# Designing a minibinder against 5-hydroxyisourate hydrolase

Our target is a bacterial 5-hydroxyisourate hydrolase.

Target sequence: MSLQNEAAGRLTTHVLDTASGKPAAKLRIDLFRIDGDRLMPLHSTRTNEDGRCNKPLLTGADMRSGAYELRFHVGEYFASEPVTGQTPFLDVVPVRFGIDDEKVHYHVPLLVAPFGYSTYRGS

Starting binder sequence: GNERVEFSTQVNDDVSAAVILDIKPDPGGDPYYIVATTLTIIEDKAKGLIVPLPYTARYKKEQIEEIKERKRNLLRLLKDELQ

Every structure here is a computer prediction, and each mutation's effect is inferred from the modelled interface rather than measured.

## Histidine in place of Leu78

We begin with histidine in place of the binder's Leu78, and predicted binding is far weaker. In the parent sequence, our best design at any given point, this helix residue rests against the target's Leu16 and Leu111. The candidate cannot be placed reliably, so we can only infer that a polar ring suits those greasy neighbours poorly.

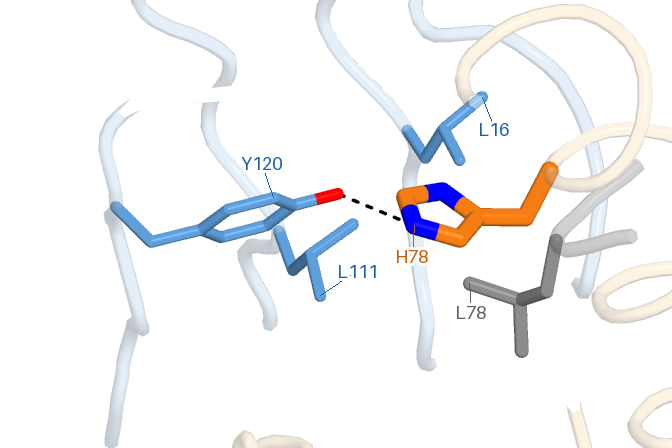
Histidine (new side chain, orange) in place of Leu78 (old side chain, gray), with target Leu16, Leu111 and Tyr120 in blue. These views use one predicted model apiece and draw its polar contacts as dashes; the text follows the consensus of the predictions, so the two can differ.

## Glutamine in place of Tyr55, tryptophan in place of Leu77

With glutamine in place of Tyr55 and tryptophan in place of Leu77, the candidate underperforms in silico. In the parent sequence, Tyr55 covers target Ala19 and Pro114, while Leu77 meets target Leu16, Lys22 and Pro23. The new arrangement is uncertain; either losing a ring or adding bulk could be responsible.

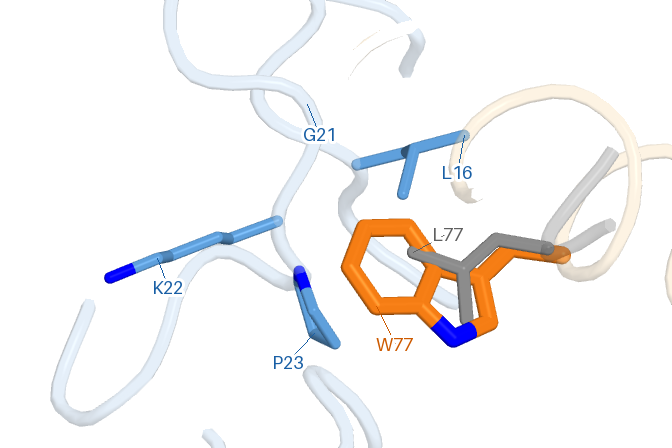
Tryptophan in place of Leu77, with target Leu16, Gly21, Lys22 and Pro23.

## Asparagine in place of Leu74, tyrosine in place of Leu78

Asparagine in place of Leu74, together with tyrosine in place of Leu78, is predicted to destabilize the complex severely. The binder's Leu74 normally lies over target Thr18 and Gly21, one helical turn from Leu78. No dependable pose emerges, perhaps because both mutations bring polar groups into the same nonpolar stripe.

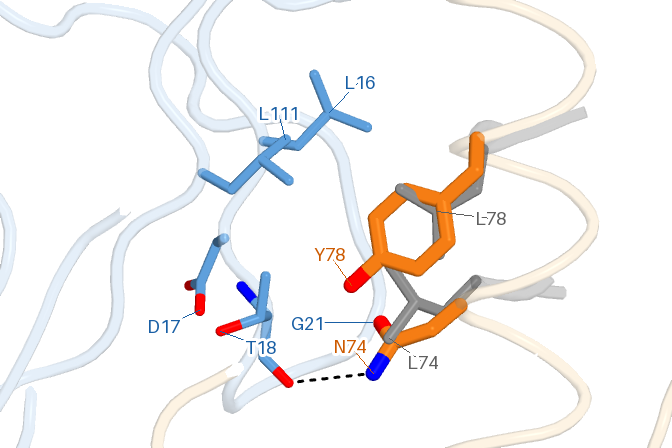
Tyrosine in place of Leu78 and asparagine in place of Leu74, with target Leu16, Thr18, Gly21 and Leu111.

## Glutamate in place of Arg70, phenylalanine in place of Leu78

Now take glutamate in place of Arg70 and phenylalanine in place of Leu78. The predicted effect is strongly negative. Binder Arg70 sits near the target's Lys22, also positive, so reversing its charge looks attractive on paper. The ring at 78 may outweigh any benefit, but the pose is unreliable and we cannot separate the mutations.

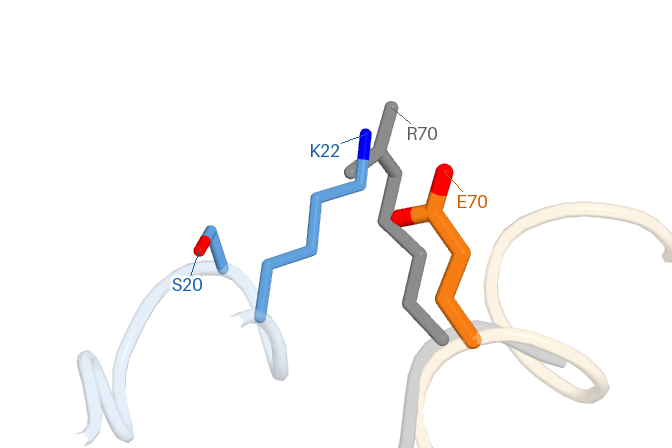
Glutamate in place of Arg70, with target Ser20 and Lys22.

## Aspartate in place of Glu81

Aspartate in place of Glu81 leaves predicted binding about the same. The shorter acid, near the end of the binder's helix, keeps the hydrogen bonds to target His14 and His107 and the salt bridge to target Arg52. It loses contact with target Pro109 but adds a backbone hydrogen bond with target Ser123. The parent sequence stays.

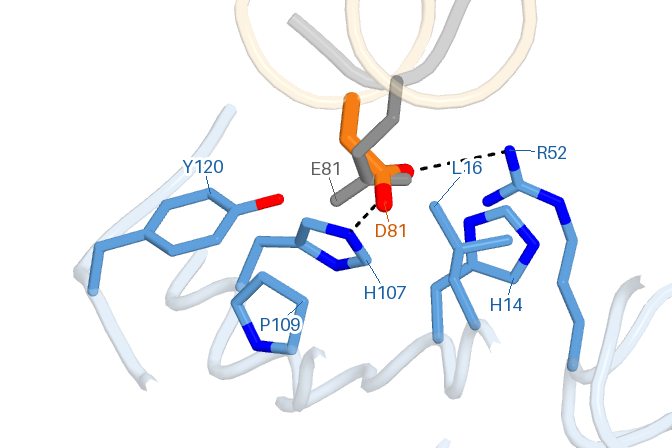
Aspartate in place of Glu81, with target His14, Arg52, His107 and Pro109.

## Leucine in place of Gln83

With leucine in place of Gln83, at the binder's C terminus, predicted binding is weaker. Both side chains merely graze the target's Ser123, so the contacts do not explain the loss.

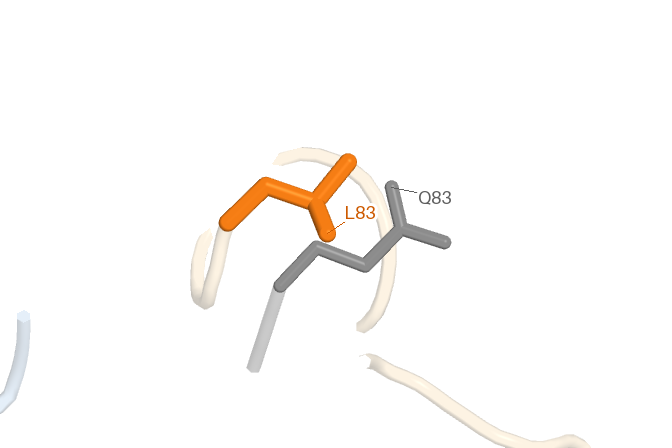
Leucine in place of Gln83, with no target residue near enough to draw.

## Threonine in place of Leu53, serine in place of Glu81

Threonine in place of Leu53 and serine in place of Glu81 have a roughly neutral predicted effect, and neither is kept. From the binder's fourth strand, Leu53 reaches target Thr18, Leu111, Gly116 and Tyr117, whereas threonine only brushes target Phe115. Ser81 loses the salt bridge but retains hydrogen bonds to both target histidines. New contacts elsewhere, including a hydrogen bond from binder Glu43 to target Tyr120, may compensate.

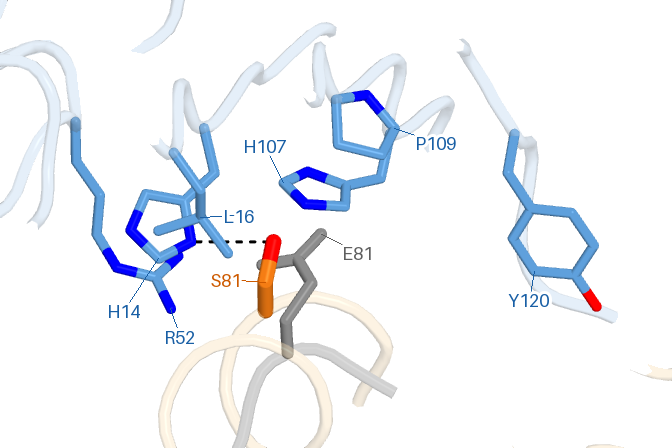
Serine in place of Glu81, with target His14, Arg52 and His107.

## Glutamine in place of Arg70, isoleucine in place of Leu82

The candidate with glutamine in place of Arg70 and isoleucine in place of Leu82 underperforms in silico. Glutamine removes a positive charge near target Lys22, while isoleucine reshapes the side chain that meets target Tyr120. Isoleucine is less comfortable in helices than leucine, but without a trustworthy pose that explanation is a guess.

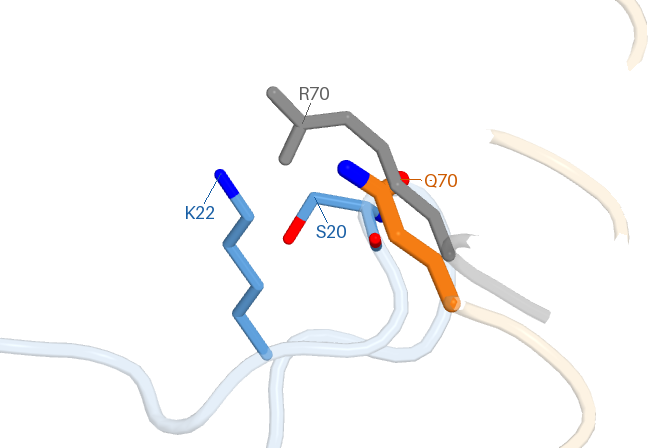
Glutamine in place of Arg70, with target Ser20 and Lys22.

## Valine in place of Leu53, histidine in place of Arg70

With valine in place of Leu53 and histidine in place of Arg70, the candidate roughly matches the parent sequence in silico. Valine keeps only the contact with target Tyr117, and histidine leans against target Lys22. Reduced repulsion might offset reduced packing, or both positions may simply be tolerant. We keep the starting design.

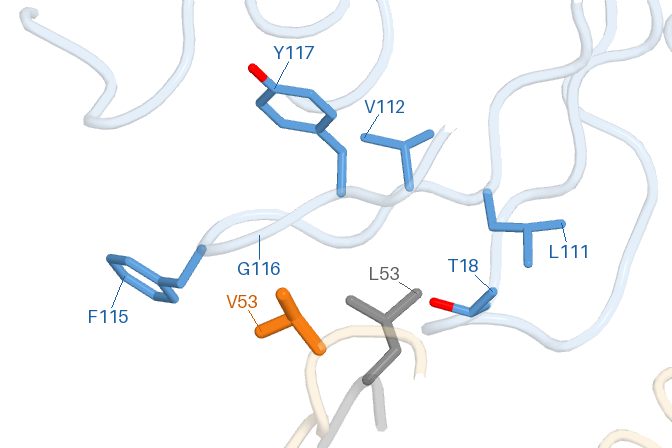
Valine in place of Leu53, with target Thr18, Leu111, Gly116 and Tyr117.

## Asparagine in place of Arg70, glutamate in place of Leu74

Next come asparagine in place of Arg70 and glutamate in place of Leu74. Predicted binding is much weaker, and the binder's placement becomes uncertain. Burying an acid where leucine covers target Thr18 and Gly21 would plausibly be costly, although the mutation beside target Lys22 may contribute.

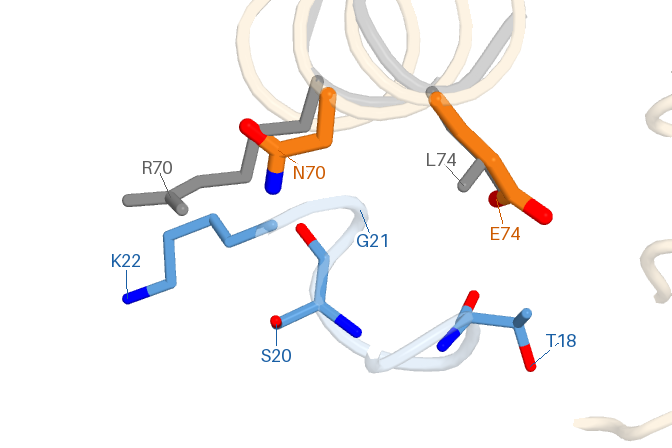
Glutamate in place of Leu74 and asparagine in place of Arg70, overlaid on the parent sequence's pose, with target Thr18, Ser20, Gly21 and Lys22.

## Proline in place of Tyr55, leucine in place of Glu81

Proline in place of Tyr55 and leucine in place of Glu81 are predicted to destabilize the complex greatly. No reliable pose remains, but chemistry offers suspects. Proline removes the ring beside target Ala19 and Pro114 and can distort a strand, while leucine's side chain cannot hydrogen bond to the target histidines.

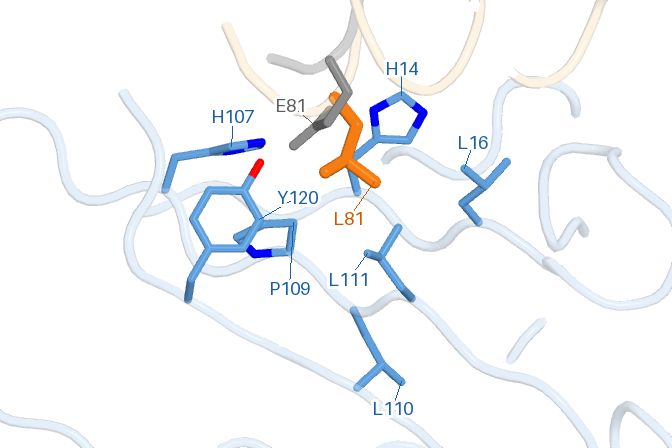
Leucine in place of Glu81, with target His14, His107 and Pro109.

## Arginine in place of Lys47, threonine in place of Pro52

With arginine in place of Lys47 and threonine in place of Pro52, the candidate outperforms the parent sequence in silico. The loop lysine has no lasting partner on the target, whereas arginine hydrogen bonds to the backbone of target Arg121. Binder Leu49 also gains contact with target Tyr120.

Neither residue at 52 steadily touches the target, though replacing proline may make the fourth strand more regular. Either mutation could be responsible, and both enter the parent sequence.

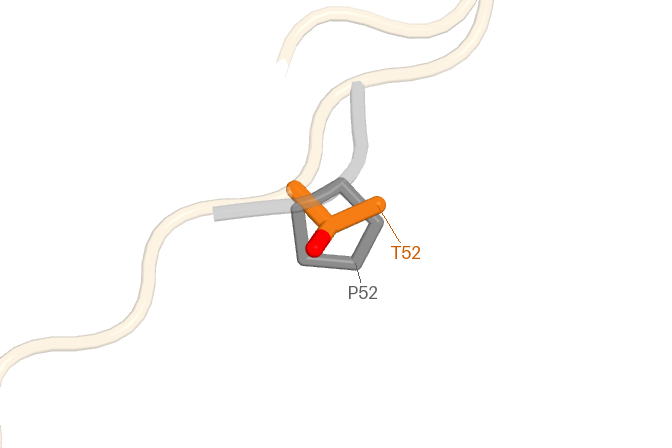
Threonine in place of Pro52, with no target residue close enough to show.

## Phenylalanine in place of Tyr55, tryptophan in place of Leu78

For phenylalanine in place of Tyr55 and tryptophan in place of Leu78, the predicted effect is sharply negative. Phenylalanine preserves the contacts with target Ala19, Ala113 and Pro114. Tryptophan still meets target Leu111 and even hydrogen bonds to target Tyr120. These contacts hardly explain the drop, though it echoes the earlier replacements of Leu78.

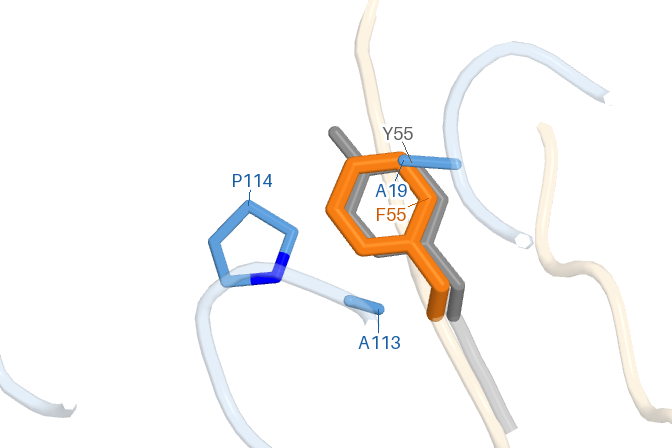
Phenylalanine in place of Tyr55, with target Ala19, Ala113 and Pro114.

## Valine in place of Leu78, tyrosine in place of Glu81

Given valine in place of Leu78 and tyrosine in place of Glu81, the candidate underperforms badly in silico and finds no convincing pose. Valine may fall short of target Leu111, and tyrosine may be too large for the site beside target His14 and His107.

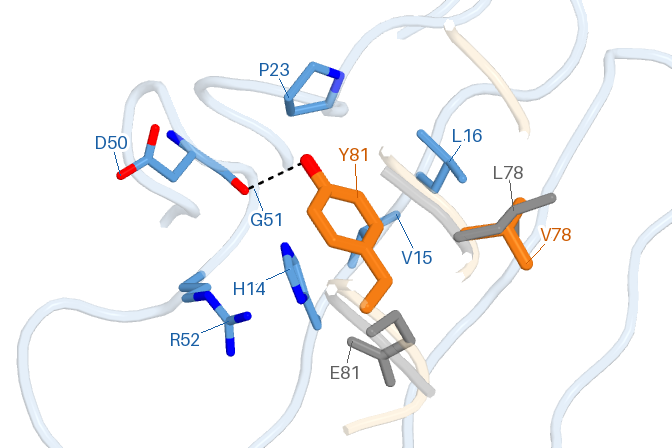
Tyrosine in place of Glu81 and valine in place of Leu78, with target His14, Leu16, Pro23 and Arg52.

## Isoleucine in place of Thr38

Isoleucine in place of Thr38 is predicted to stabilize the complex. On the binder's third strand, threonine makes no persistent target contact, and isoleucine only skims target Thr18 and Ala19.

More happens around it. Binder Thr40 now meets target Thr18, binder Ile42 meets target Tyr120, and binder Thr52 forms a backbone hydrogen bond with target Ser118. Meanwhile, binder Leu39, Leu78 and Leu82 lose their contacts with target Thr18, Leu111 and Tyr120, respectively. Isoleucine, hydrophobic and well suited to strands, may help reseat the sheet. This candidate becomes the parent sequence.

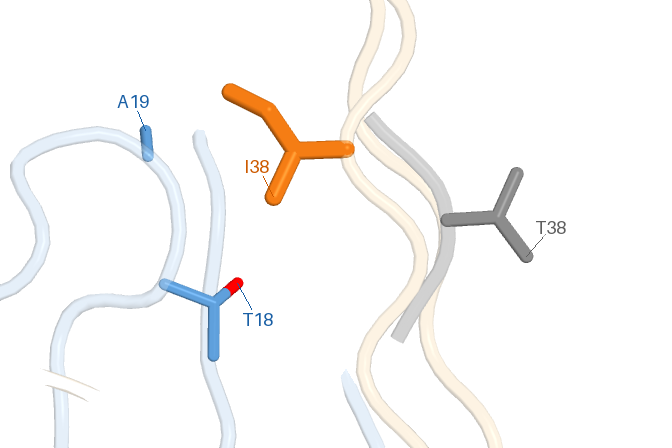
Isoleucine in place of Thr38, with target Thr18 and Ala19.

## Methionine in place of Leu78

Methionine in place of Leu78 makes predicted binding far weaker. Leucine sits against target Leu16, which methionine scarcely reaches, and a new contact there from binder Leu74 does not make up for it. Since methionine is also nonpolar, this single mutation suggests that leucine's branched shape matters.

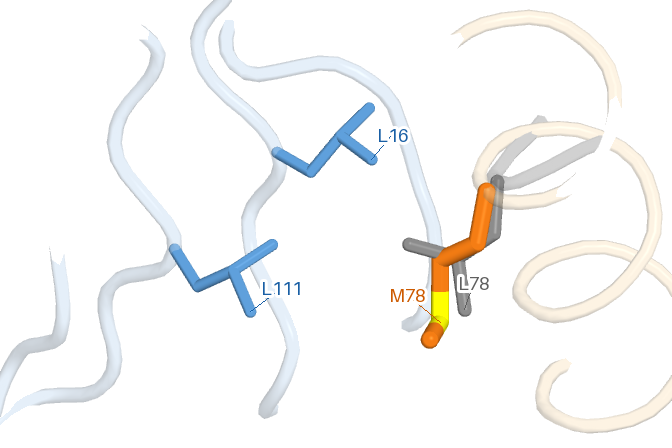
Methionine in place of Leu78, with target Leu16 and Leu111.

## Glutamate in place of Val35, valine in place of Leu75

For glutamate in place of Val35 and valine in place of Leu75, the predicted effect is positive. Position 35 lies on the third strand and 75 on the helix, and neither holds a target contact before or after. Binder Glu81 gains a hydrogen bond to target Tyr120 and loses its salt bridge with target Arg52. The benefit seems indirect, and the contacts leave its cause open. We carry both mutations forward.

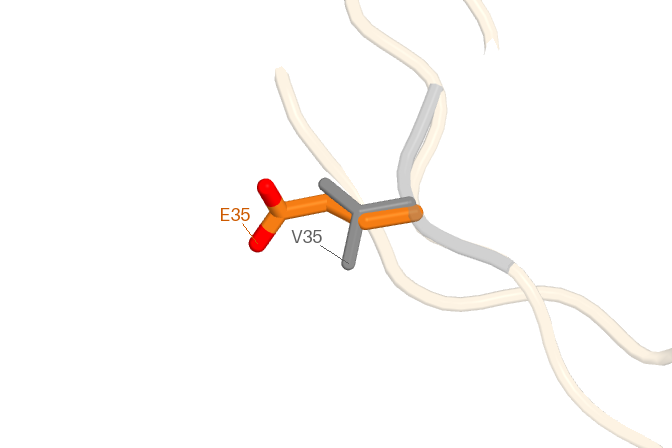
Glutamate in place of Val35, with no target residue within drawing range.

## Histidine in place of Glu81

Histidine in place of Glu81 is predicted to destabilize the complex substantially. It keeps the hydrogen bonds to target His14 and Tyr120 and still touches target Pro109, but the bond to target His107 disappears. Both aspartate and serine preserve that link in earlier candidates, so it may matter more than negative charge itself.

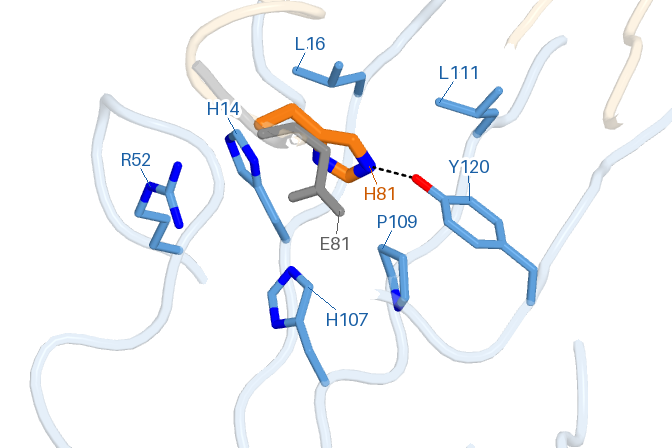
Histidine in place of Glu81, with target His14, His107, Pro109 and Tyr120.

## Alanine in place of Ile42, serine in place of Tyr59

With alanine in place of Ile42 and serine in place of Tyr59, predicted binding is much weaker. In the parent sequence, Ile42 rests on target Tyr120, while Tyr59 only grazes target Ala19. Shrinking these strand residues could remove interface packing or loosen the binder's fold; the new pose is too uncertain to tell.

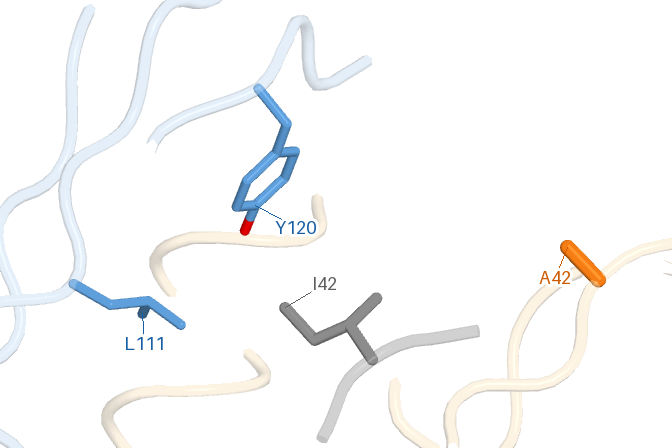
Alanine in place of Ile42, overlaid on the parent sequence's pose, with target Leu111 and Tyr120.

## The resulting design and what the target wants

The best design carries glutamate in place of Val35, isoleucine in place of Thr38, arginine in place of Lys47, threonine in place of Pro52 and valine in place of Leu75. It far outperforms the starting design in silico, and its interface is predicted with confidence.

Final binder sequence: GNERVEFSTQVNDDVSAAVILDIKPDPGGDPYYIEATILTIIEDKARGLIVTLPYTARYKKEQIEEIKERKRNLVRLLKDELQ

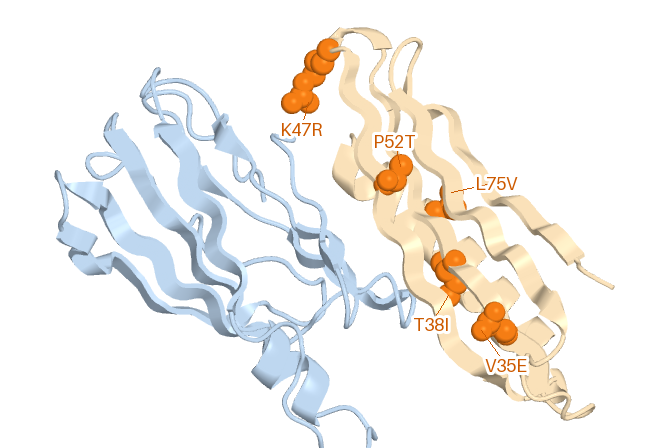
The whole final complex, with the target pale blue, the binder pale orange and the side chains that differ from the start as orange spheres.

So what do the predictions favor? On the binder's helix, they favor leucines at 74, 77 and 78, covering the target around Leu16, Thr18 and Pro23. The evidence is clearest for Leu78: every candidate that replaces it fares far worse. At binder position 81, they favor glutamate or a smaller polar residue that bonds to both target His14 and His107.

On the binder's strands, the favored design sets nonpolar Ile42, Leu49 and Val51 against target Tyr120, and the aromatic Tyr55 against target Ala19 and Pro114. Binder Arg47 and Thr52 add hydrogen bonds to target Arg121 and Ser118. Binder Leu53 makes broad contact, yet smaller residues are tolerated there in paired mutations.

The predicted gains all come from positions with no steady target contact beforehand. The predictions therefore favor exploring around the interface while preserving its centre, and avoiding polar residues in the leucine stripe, any substitute for Leu78, and rings or purely greasy side chains at 81.